The target is an HTH LytTR-type domain-containing protein from unclassified Pseudomonas; domains of this family typically bind DNA in bacterial regulators. The sequence here may be one domain of it.

Target sequence: MELKRYQKKRNELGRVQLEVCDSDIFVAFWKDQNYVSAHDRDGVEWLLSADTTLRDIENADDQLVRIHHSRLIRRSCIESHRYVRPKGESNGYGVVRVGGHDYRSSRRYWTLLACKE

The binder is an antibody Fv, and we number each chain sequentially from its first residue.

Starting sequence, VH and VL: VH: QVQLVQSGAEVKKPGSSVKVSCKSSGGSIRDGIISWVRQAPGQGLDWMGGINPKLGRTAYAQKFQGRVTISADIFSNTAYMELNSLTSEDTAVYFCAREGDSPYNTGFAVWGQGTTVTVSS VL: QSALTQPPAVSGTPGQRVTISCSGSDSNMRLMDINWYQQFPGTAPKLLIYSNNKRPSVVPDRFSGSKSGTSASLAISGLQSEDEAEYYCAASDSFTSAVVFGGGTQLTVL

Co-folded model of the target and the binder:
Amino acid sequence: MELKRYQKKRNELGRVQLEVCDSDIFVAFWKDQNYVSAHDRDGVEWLLSADTTLRDIENADDQLVRIHHSRLIRRSCIESHRYVRPKGESNGYGVVRVGGHDYRSSRRYWTLLACKE
Amino acid sequence: QVQLVQSGAEVKKPGSSVKVSCKSSGGSIRDGIISWVRQAPGQGLDWMGGINPKLGRTAYAQKFQGRVTISADIFSNTAYMELNSLTSEDTAVYFCAREGDSPYNTGFAVWGQGTTVTVSS
Amino acid sequence: QSALTQPPAVSGTPGQRVTISCSGSDSNMRLMDINWYQQFPGTAPKLLIYSNNKRPSVVPDRFSGSKSGTSASLAISGLQSEDEAEYYCAASDSFTSAVVFGGGTQLTVL
């Protein structure tokens, strides 16, 4: 899927400009408030254009697995996954390691992820 | 809250120059790009140029290149626009405006009240 | 290259939804974020929409923006008489740092 990401370089006045990229260069996507962010295969974080949604990315790229209502992970790039139950808590959460980073999975999506693998 | 207050109206003769000031309050002028936008009577908005005071860098619209100078004085917290070789076609309201607080937001979130410049013989 | 085209005028009646279009010439607009401004006679413009579809907290939610390819749109739902104003789209040129405004659209509320 074609995406647009903000460049790391700035123009003459220090504005950040968009460039075209493909969704398959990214290993993880997440949404915070107003924007979708992504990590590339080198672990570099990118901000995606304001009109980007996780739903569109998920629908267009079947190699991505939803692990949280606000997080997608590239299946082929999962290094490990584990369930964590903090002491004194009755409920735990999944943790998925991708590209050297840990991503928390919600319990609902952890069950689906573990079933498929 | 950030506010931009501009200098007062000016009446100029053709061939002269005008320098309009834009003083920031409630925030440092270093916190964003300051642009200058003019509007001739009954016309649309026309970007003249801008300055990033933190980087000390300027950019100008091609139409005004060579006639406009945009500067900033961090100590007085004030941006300036100087337009040279005035003609009657330069009669307009001149606005300063500041971009938002994010490098990803290019919207002019704060505007000065405008400075009317009248060029007549 | 970076010209932004708006209709010169749009009208509507109170309660209606109106849209104002903003069209770029080619692929330049595809890689630009579009901002929208509202201007009443004798006053400075006011930021209405930034980054295509983001709204400042002080702007009512009946104002919305969208962008698709080289076309952007400002929508005003529940039109009110106080919405009668001039509306401008704007974008930063990807290569020159220049800011380009559309020609403006006068909205009339009947």

Where does it sit? Largely on the target's Arg10–Gln17 loop, with Leu13 and Arg15 prominent, and on neighbouring strands carrying Lys4, Tyr6, Leu18 and Leu47. VH covers much of the loop; VL reaches the loop and Lys4, Tyr6, Leu18 and Asn34.

Structures and binding changes alike come from a prediction model, not from the lab, so whether any design really binds is unknown. Each design starts from the best so far, the parent sequence.

## Design 1: VH 57 and 59, VL 33 and 94

What does R57V + A59T in VH with D33N + S94H in VL do to binding? In the parent sequence, VH Arg57 hydrogen-bonds to the backbone of target Glu12, and Ala59 rests on Leu13. VL Asp33 hydrogen-bonds to Tyr6, while Ser94 contacts Gln17, partly through its backbone.

It is predicted to strengthen binding, so all four substitutions carry forward. Val57 now meets Leu13, Thr59 only grazes it, and Asn33 and His94 keep their predecessors' contacts. Nonpolar Val probably suits Leu13, though the four effects can't be separated.

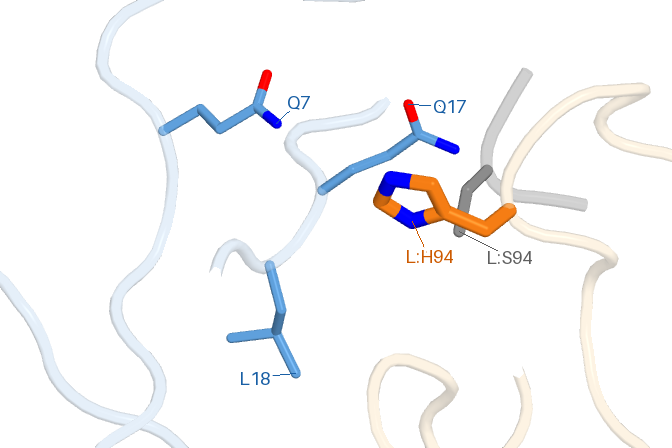
VL S94H near target Gln7, Gln17 and Leu18, with the old side chain in gray, the new one in orange and the target's residues in blue. Throughout, dashed lines are the polar contacts of just the one model drawn; the text goes by what most predictions agree on, which may be fewer bonds.

## Design 2: VH 104, VL 30 and 97

Before we order Y104R in VH with R30E + S97N in VL, tell me: does it hurt binding? VH Tyr104 lies against target Tyr6, Val16 and Leu47. VL Arg30 touches Lys4, and Ser97 hydrogen-bonds to Asn11 and, through its backbone, to Arg15.

No, the prediction is that it helps, and this becomes the parent sequence. Arg104 keeps all three neighbours. Glu30 sits near Glu2, a like charge that looks unhelpful. Asn97 keeps both hydrogen bonds and adds contact with Leu13, plausibly because it is larger than Ser.

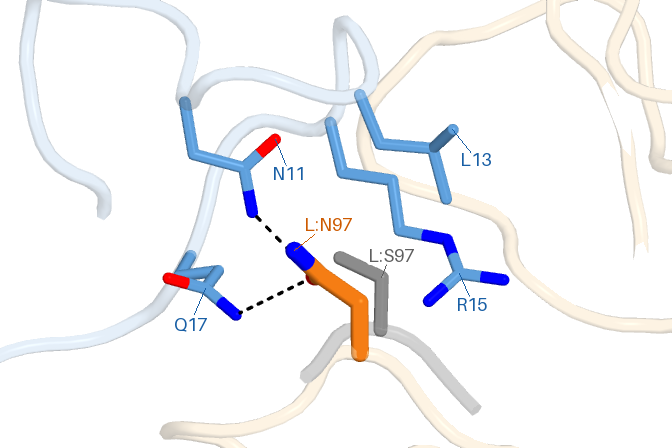
VL S97N with target Asn11, Leu13, Arg15 and Gln17.

## Design 3: VL 51 and 92

Identify the impact of S51N + S92L in VL on binding strength. Both serines do little: Ser51 grazes target Tyr35 and Ala50, and Ser92 grazes Arg15.

Predicted binding strength increases, and both substitutions carry forward. Asn51 hydrogen-bonds to Tyr35, and Leu92 rests against Arg15. In VH, the backbone of Pro103 gains a hydrogen bond to Tyr6. Larger side chains probably make fuller use of these two positions.

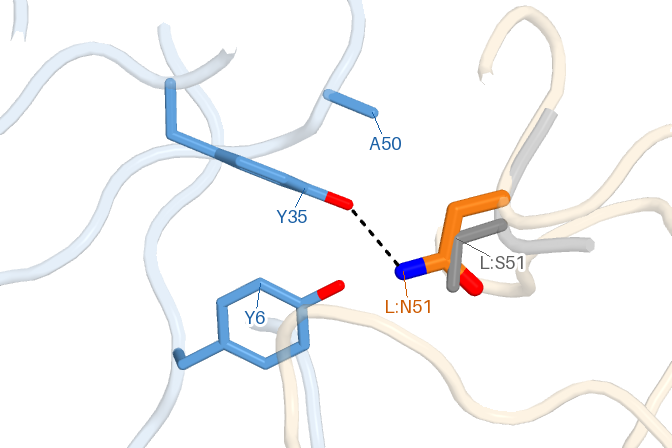
VL S51N with target Tyr6, Tyr35 and Ala50.

## Design 4: VH 59 and 99

True or false: T59E + E99N in VH makes a weaker binder? Thr59 rests on target Leu13, and Glu99 forms a salt bridge with Arg15.

True, and by a large margin in the prediction; the parent sequence stays. The model finds no reliable pose, so there are no new contacts to read. One likely factor is charge: Asn99 can't form the salt bridge with Arg15, while Glu59 brings a charge to nonpolar Leu13.

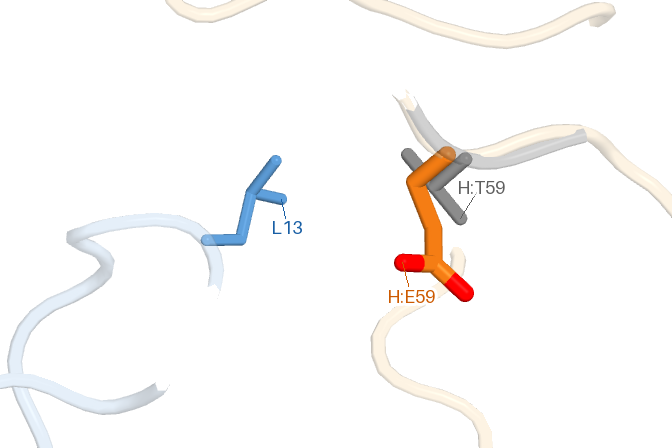
VH T59E beside target Leu13, with the variant laid onto the earlier design's pose.

## Design 5: VH 102 and 103, VL 31

Is the target predicted to be bound less tightly after S102P + P103R in VH with L31R in VL? VH Ser102 grazes target Arg10; Pro103 touches Tyr6 and Val16 and hydrogen-bonds to Tyr6 through its backbone. VL Leu31 covers Lys4, Leu18 and Glu19.

Yes, far less tightly, by prediction, and the parent sequence stands. Again no pose can be trusted. Arg31 may contribute by placing a positive charge near Lys4, but the three substitutions remain entangled.

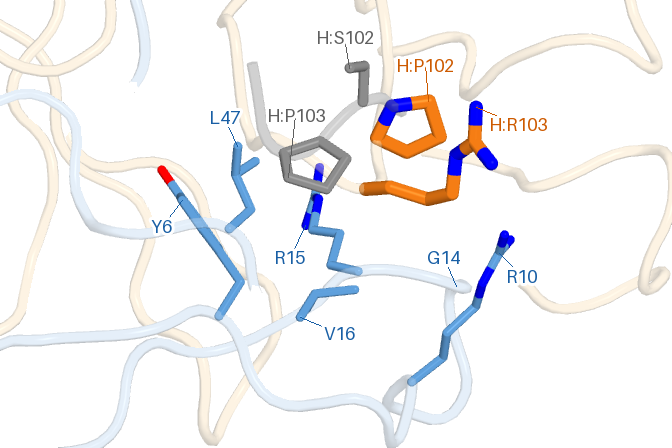
VH S102P + P103R with target Tyr6, Arg10, Gly14, Arg15, Val16 and Leu47.

## Design 6: VH 57, 59 and 104, VL 31

Would V57W + T59W + R104K in VH with L31I in VL help or hurt? VH Val57 and Thr59 share target Leu13. Arg104 now lies on Tyr35 and Leu47, with a backbone hydrogen bond to Tyr35. VL Leu31 still covers Lys4, Leu18 and Glu19.

Hurt, and badly, the model predicts; nothing carries forward. It offers no dependable pose. Two bulky Trp side chains may crowd the space around Leu13, but this design can't isolate them.

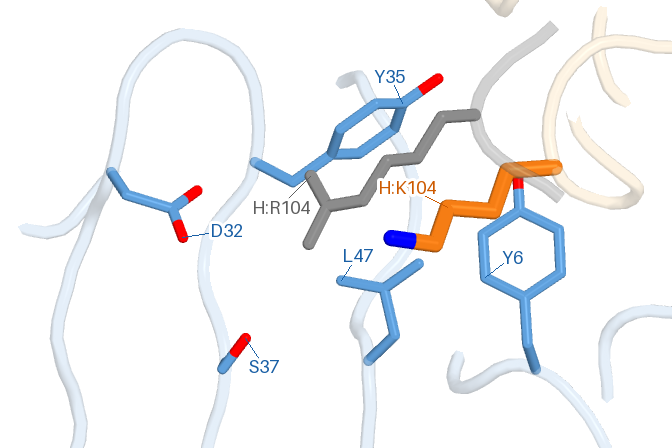
VH R104K with target Tyr6, Asp32, Tyr35, Ser37 and Leu47.

## Design 7: VH 55 and 104

What does L55P + R104Y in VH do to binding? Leu55 only brushes target Glu12, Leu13 and Gly14, while Arg104 holds its place on Tyr35 and Leu47.

It weakens predicted binding greatly, so the parent sequence stays. Pro55 has no lasting contact. Tyr104 settles on Tyr6, Val16 and Leu47, yet Pro103 loses its Tyr6 contacts and Asp101 its backbone hydrogen bond to Arg10. Tyr104's own contacts look reasonable, and the changes don't fully explain so large a drop.

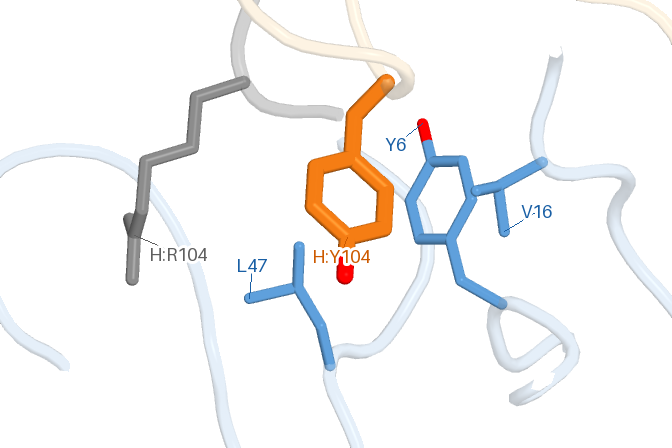
VH R104Y with target Tyr6, Val16 and Leu47, with the old binder laid onto the new pose.

## Design 8: VH 57 and 104, VL 51 and 94

Suppose we order V57R + R104Y in VH with N51S + H94S in VL: does binding suffer? VH Val57 meets target Leu13, and Arg104 meets Tyr35 and Leu47. VL Asn51 hydrogen-bonds to Tyr35; His94 touches Arg15 and Gln17, with a backbone hydrogen bond to Asn11.

Yes, heavily, according to the prediction, and the parent sequence is kept. Arg57 gains a salt bridge with Glu12, and Tyr104 returns to Tyr6, Val16 and Leu47. But Ser51 and Ser94 make only glancing contact, probably because they are small, and Pro103 again loses Tyr6.

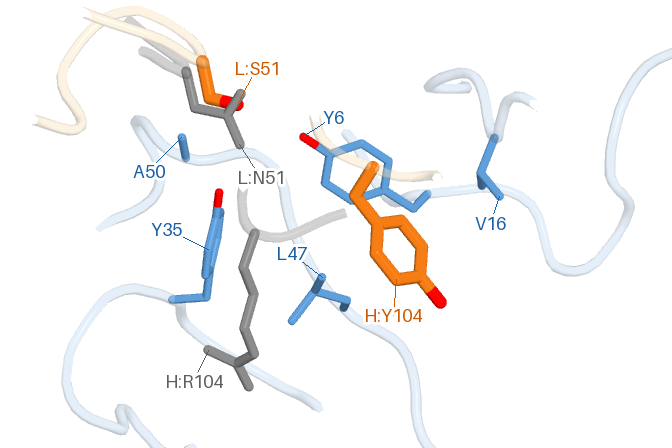
VH R104Y and VL N51S with target Tyr6, Val16, Tyr35, Leu47 and Ala50, with the old binder laid onto the new pose.

## Design 9: VH 104, VL 97

Identify the impact of R104F in VH with N97S in VL. VH Arg104 sits on target Tyr35 and Leu47. VL Asn97 hydrogen-bonds to Asn11 and Glu12, touches Leu13, and bonds to Arg15 through its backbone.

Predicted binding strength decreases sharply; the parent sequence remains. Phe104 occupies the Tyr6, Val16 and Leu47 patch, and Pro103 loses Tyr6 once more. Ser97 gives up Glu12 and Leu13, plausibly because its side chain is shorter.

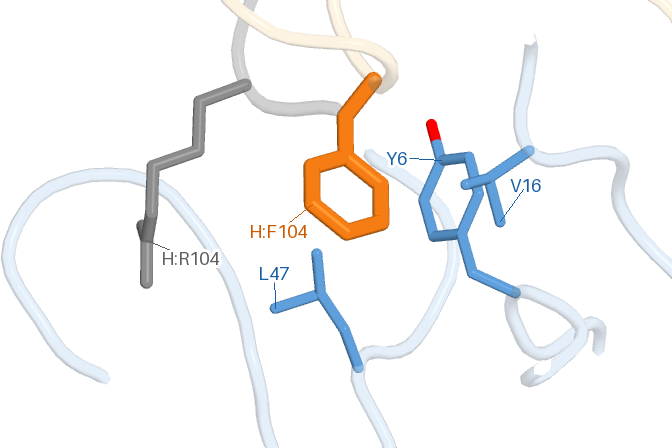
VH R104F with target Tyr6, Val16 and Leu47, with the old binder laid onto the new pose.

## Design 10: VH 52 and 106, VL 31 and 53

True or false: N52W + T106V in VH with L31M + N53Y in VL makes a weaker binder? VH Asn52 touches target Leu13 and hydrogen-bonds to its backbone; Thr106 grazes Val16. VL Leu31 covers Lys4, Leu18 and Glu19, and Asn53 hydrogen-bonds to Asp51 and the backbone of Ala50.

True, much weaker in the prediction, and the parent sequence holds. No pose is reliable. Large aromatic rings may fit poorly where two compact Asn residues make hydrogen bonds.

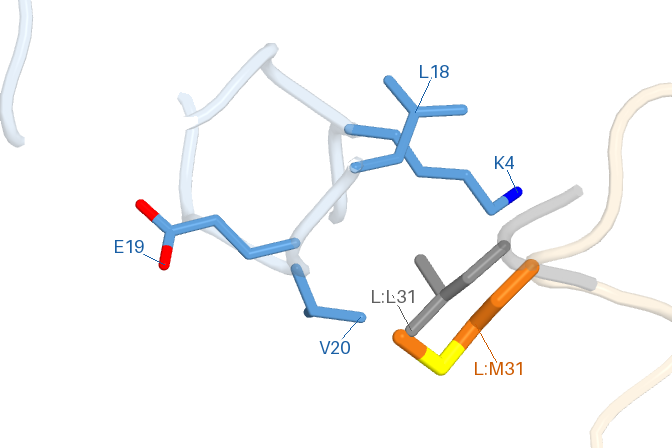
VL L31M with target Lys4, Leu18, Glu19 and Val20, with the variant laid onto the earlier design's pose.

## Design 11: VH 33 and 103, VL 52 and 93

Should we expect the target to be bound less tightly after I33Q + P103Q in VH with N52S + D93Q in VL? VH Ile33 rests on target Leu13 and Arg15, and Pro103 on Tyr6 and Val16. VL Asn52 hydrogen-bonds to Asp51; Asp93 bonds to Arg15 through its backbone.

Yes, far less tightly, the model predicts, and the parent sequence stays. The binder shifts to a different pose: Gln33 hydrogen-bonds to Arg10, Gln103 reaches Gln7, Lys8 and Lys9, and Ser52 has no steady partner. Polar Gln33 is probably a poorer match for Leu13 than Ile.

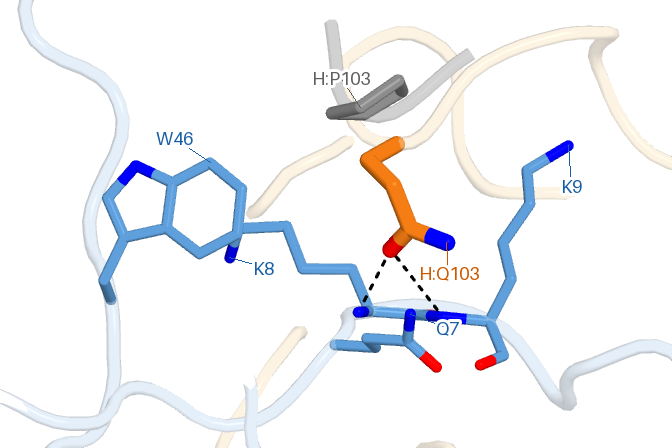
VH P103Q with target Gln7, Lys8, Lys9 and Trp46, with the old binder laid onto the new pose.

## Design 12: VH 33, 52 and 59, VL 93

Would I33S + N52L + T59K in VH with D93T in VL help or hurt? In VH, Ile33, Asn52 and Thr59 all touch target Leu13, and Asn52 also hydrogen-bonds to its backbone. VL Asp93 supplies its backbone bond to Arg15.

Hurt, severely, by prediction; the parent sequence is unchanged. No trustworthy pose emerges. Leu52 can't make Asn52's side-chain hydrogen bond, which may be part of the loss.

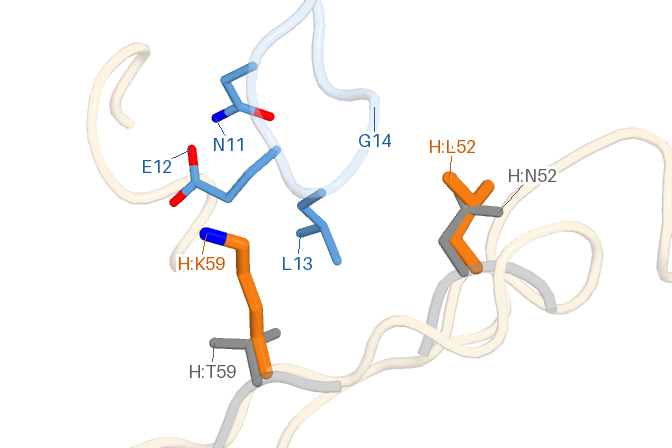
VH N52L + T59K with target Asn11, Glu12, Leu13 and Gly14, with the variant laid onto the earlier design's pose.

## Design 13: VH 104, VL 52, 93 and 97

What does R104Y in VH with N52R + D93Q + N97F in VL do? VH Arg104 touches target Tyr35 and Leu47. VL Asn52 pairs with Asp51, Asp93 bonds to Arg15 through its backbone, and Asn97 serves Asn11, Glu12, Leu13 and Arg15.

It is predicted to weaken binding greatly, so the parent sequence stays. The pose is unreliable. Phe97 can't replace Asn97's side-chain hydrogen bonds, a likely contributor.

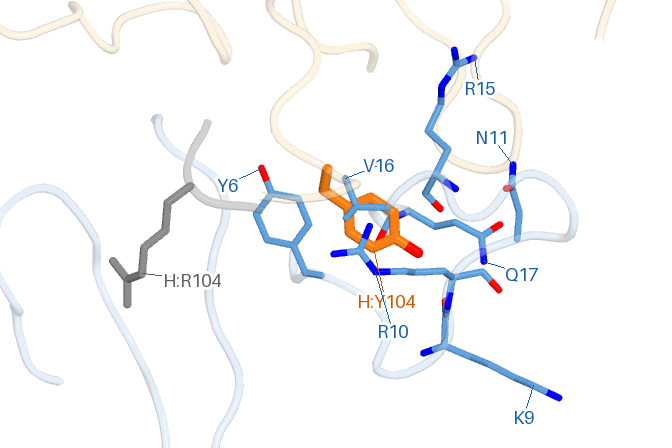
VH R104Y with target Tyr6, Lys9, Arg10, Asn11, Arg15, Val16 and Gln17, with the variant laid onto the earlier design's pose.

## Design 14: VH 105, VL 31

Does N105S in VH with L31H in VL hurt binding to the target? VH Asn105 only grazes target Tyr35; VL Leu31 covers Lys4, Leu18 and Glu19.

Yes, binding suffers greatly in the prediction, and the parent sequence stays. His31 hydrogen-bonds to Lys4 but leaves Leu18 and Glu19, perhaps because it is more polar than Leu. Ser105 has no steady contact, and Pro103 and VL Asp93 lose their backbone bonds to Tyr6 and Arg15.

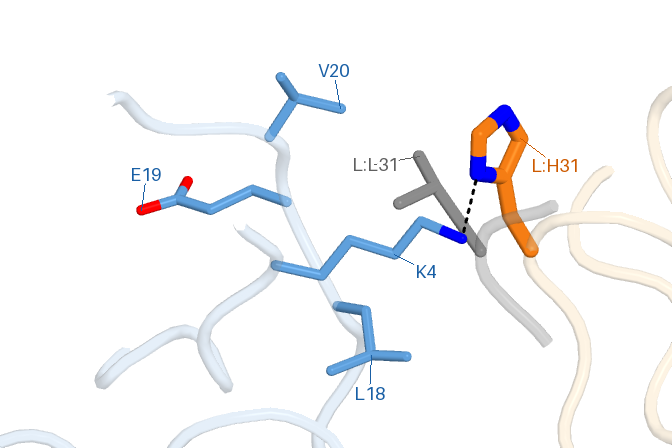
VL L31H with target Lys4, Leu18, Glu19 and Val20.

## What this target wants from a binder

The best design overall is the one that adds S51N + S92L, predicted to bind far better than the start.

Final sequence, VH and VL: VH: QVQLVQSGAEVKKPGSSVKVSCKSSGGSIRDGIISWVRQAPGQGLDWMGGINPKLGVTTYAQKFQGRVTISADIFSNTAYMELNSLTSEDTAVYFCAREGDSPRNTGFAVWGQGTTVTVSS VL: QSALTQPPAVSGTPGQRVTISCSGSDSNMELMNINWYQQFPGTAPKLLIYNNNKRPSVVPDRFSGSKSGTSASLAISGLQSEDEAEYYCAALDHFTNAVVFGGGTQLTVL

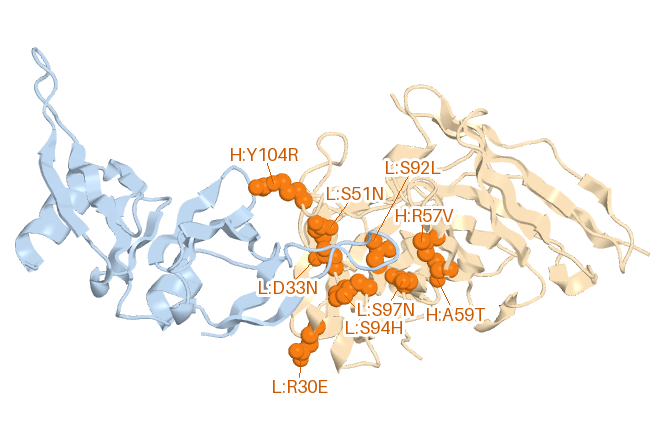
The whole final complex, with the target in pale blue, the binder in pale orange, and the side chains that differ from the start as orange spheres.

What do the predictions favor? Around target Leu13, they favor nonpolar Ile33 and Val57 in VH, with compact Asn52 and Thr59 beside them. Avoid Trp or charge at 59. For Arg15, keep acidic VH Glu99, with VL Leu92 and His94 alongside.

Keep VH Pro103 near Tyr6, and Arg104 near Tyr35 and Leu47. Tyr, Phe and Lys at 104 appear only in losing designs after Arg arrives, though never alone.

In VL, Leu31 suits the Lys4, Leu18 and Glu19 patch; Arg, Ile, Met and His all sit in losing sets. Small, polar Asn serves at 33, 51, 52, 53 and 97, where it hydrogen-bonds to the target. Avoid swapping it for bulk at 53 or 97, or for shorter Ser at 51, 52 or 97. At 93 the recorded bond comes from the backbone, so the side chain's role is unclear.

Hold all this with some doubt: every design changes at least two positions, so no substitution is judged alone.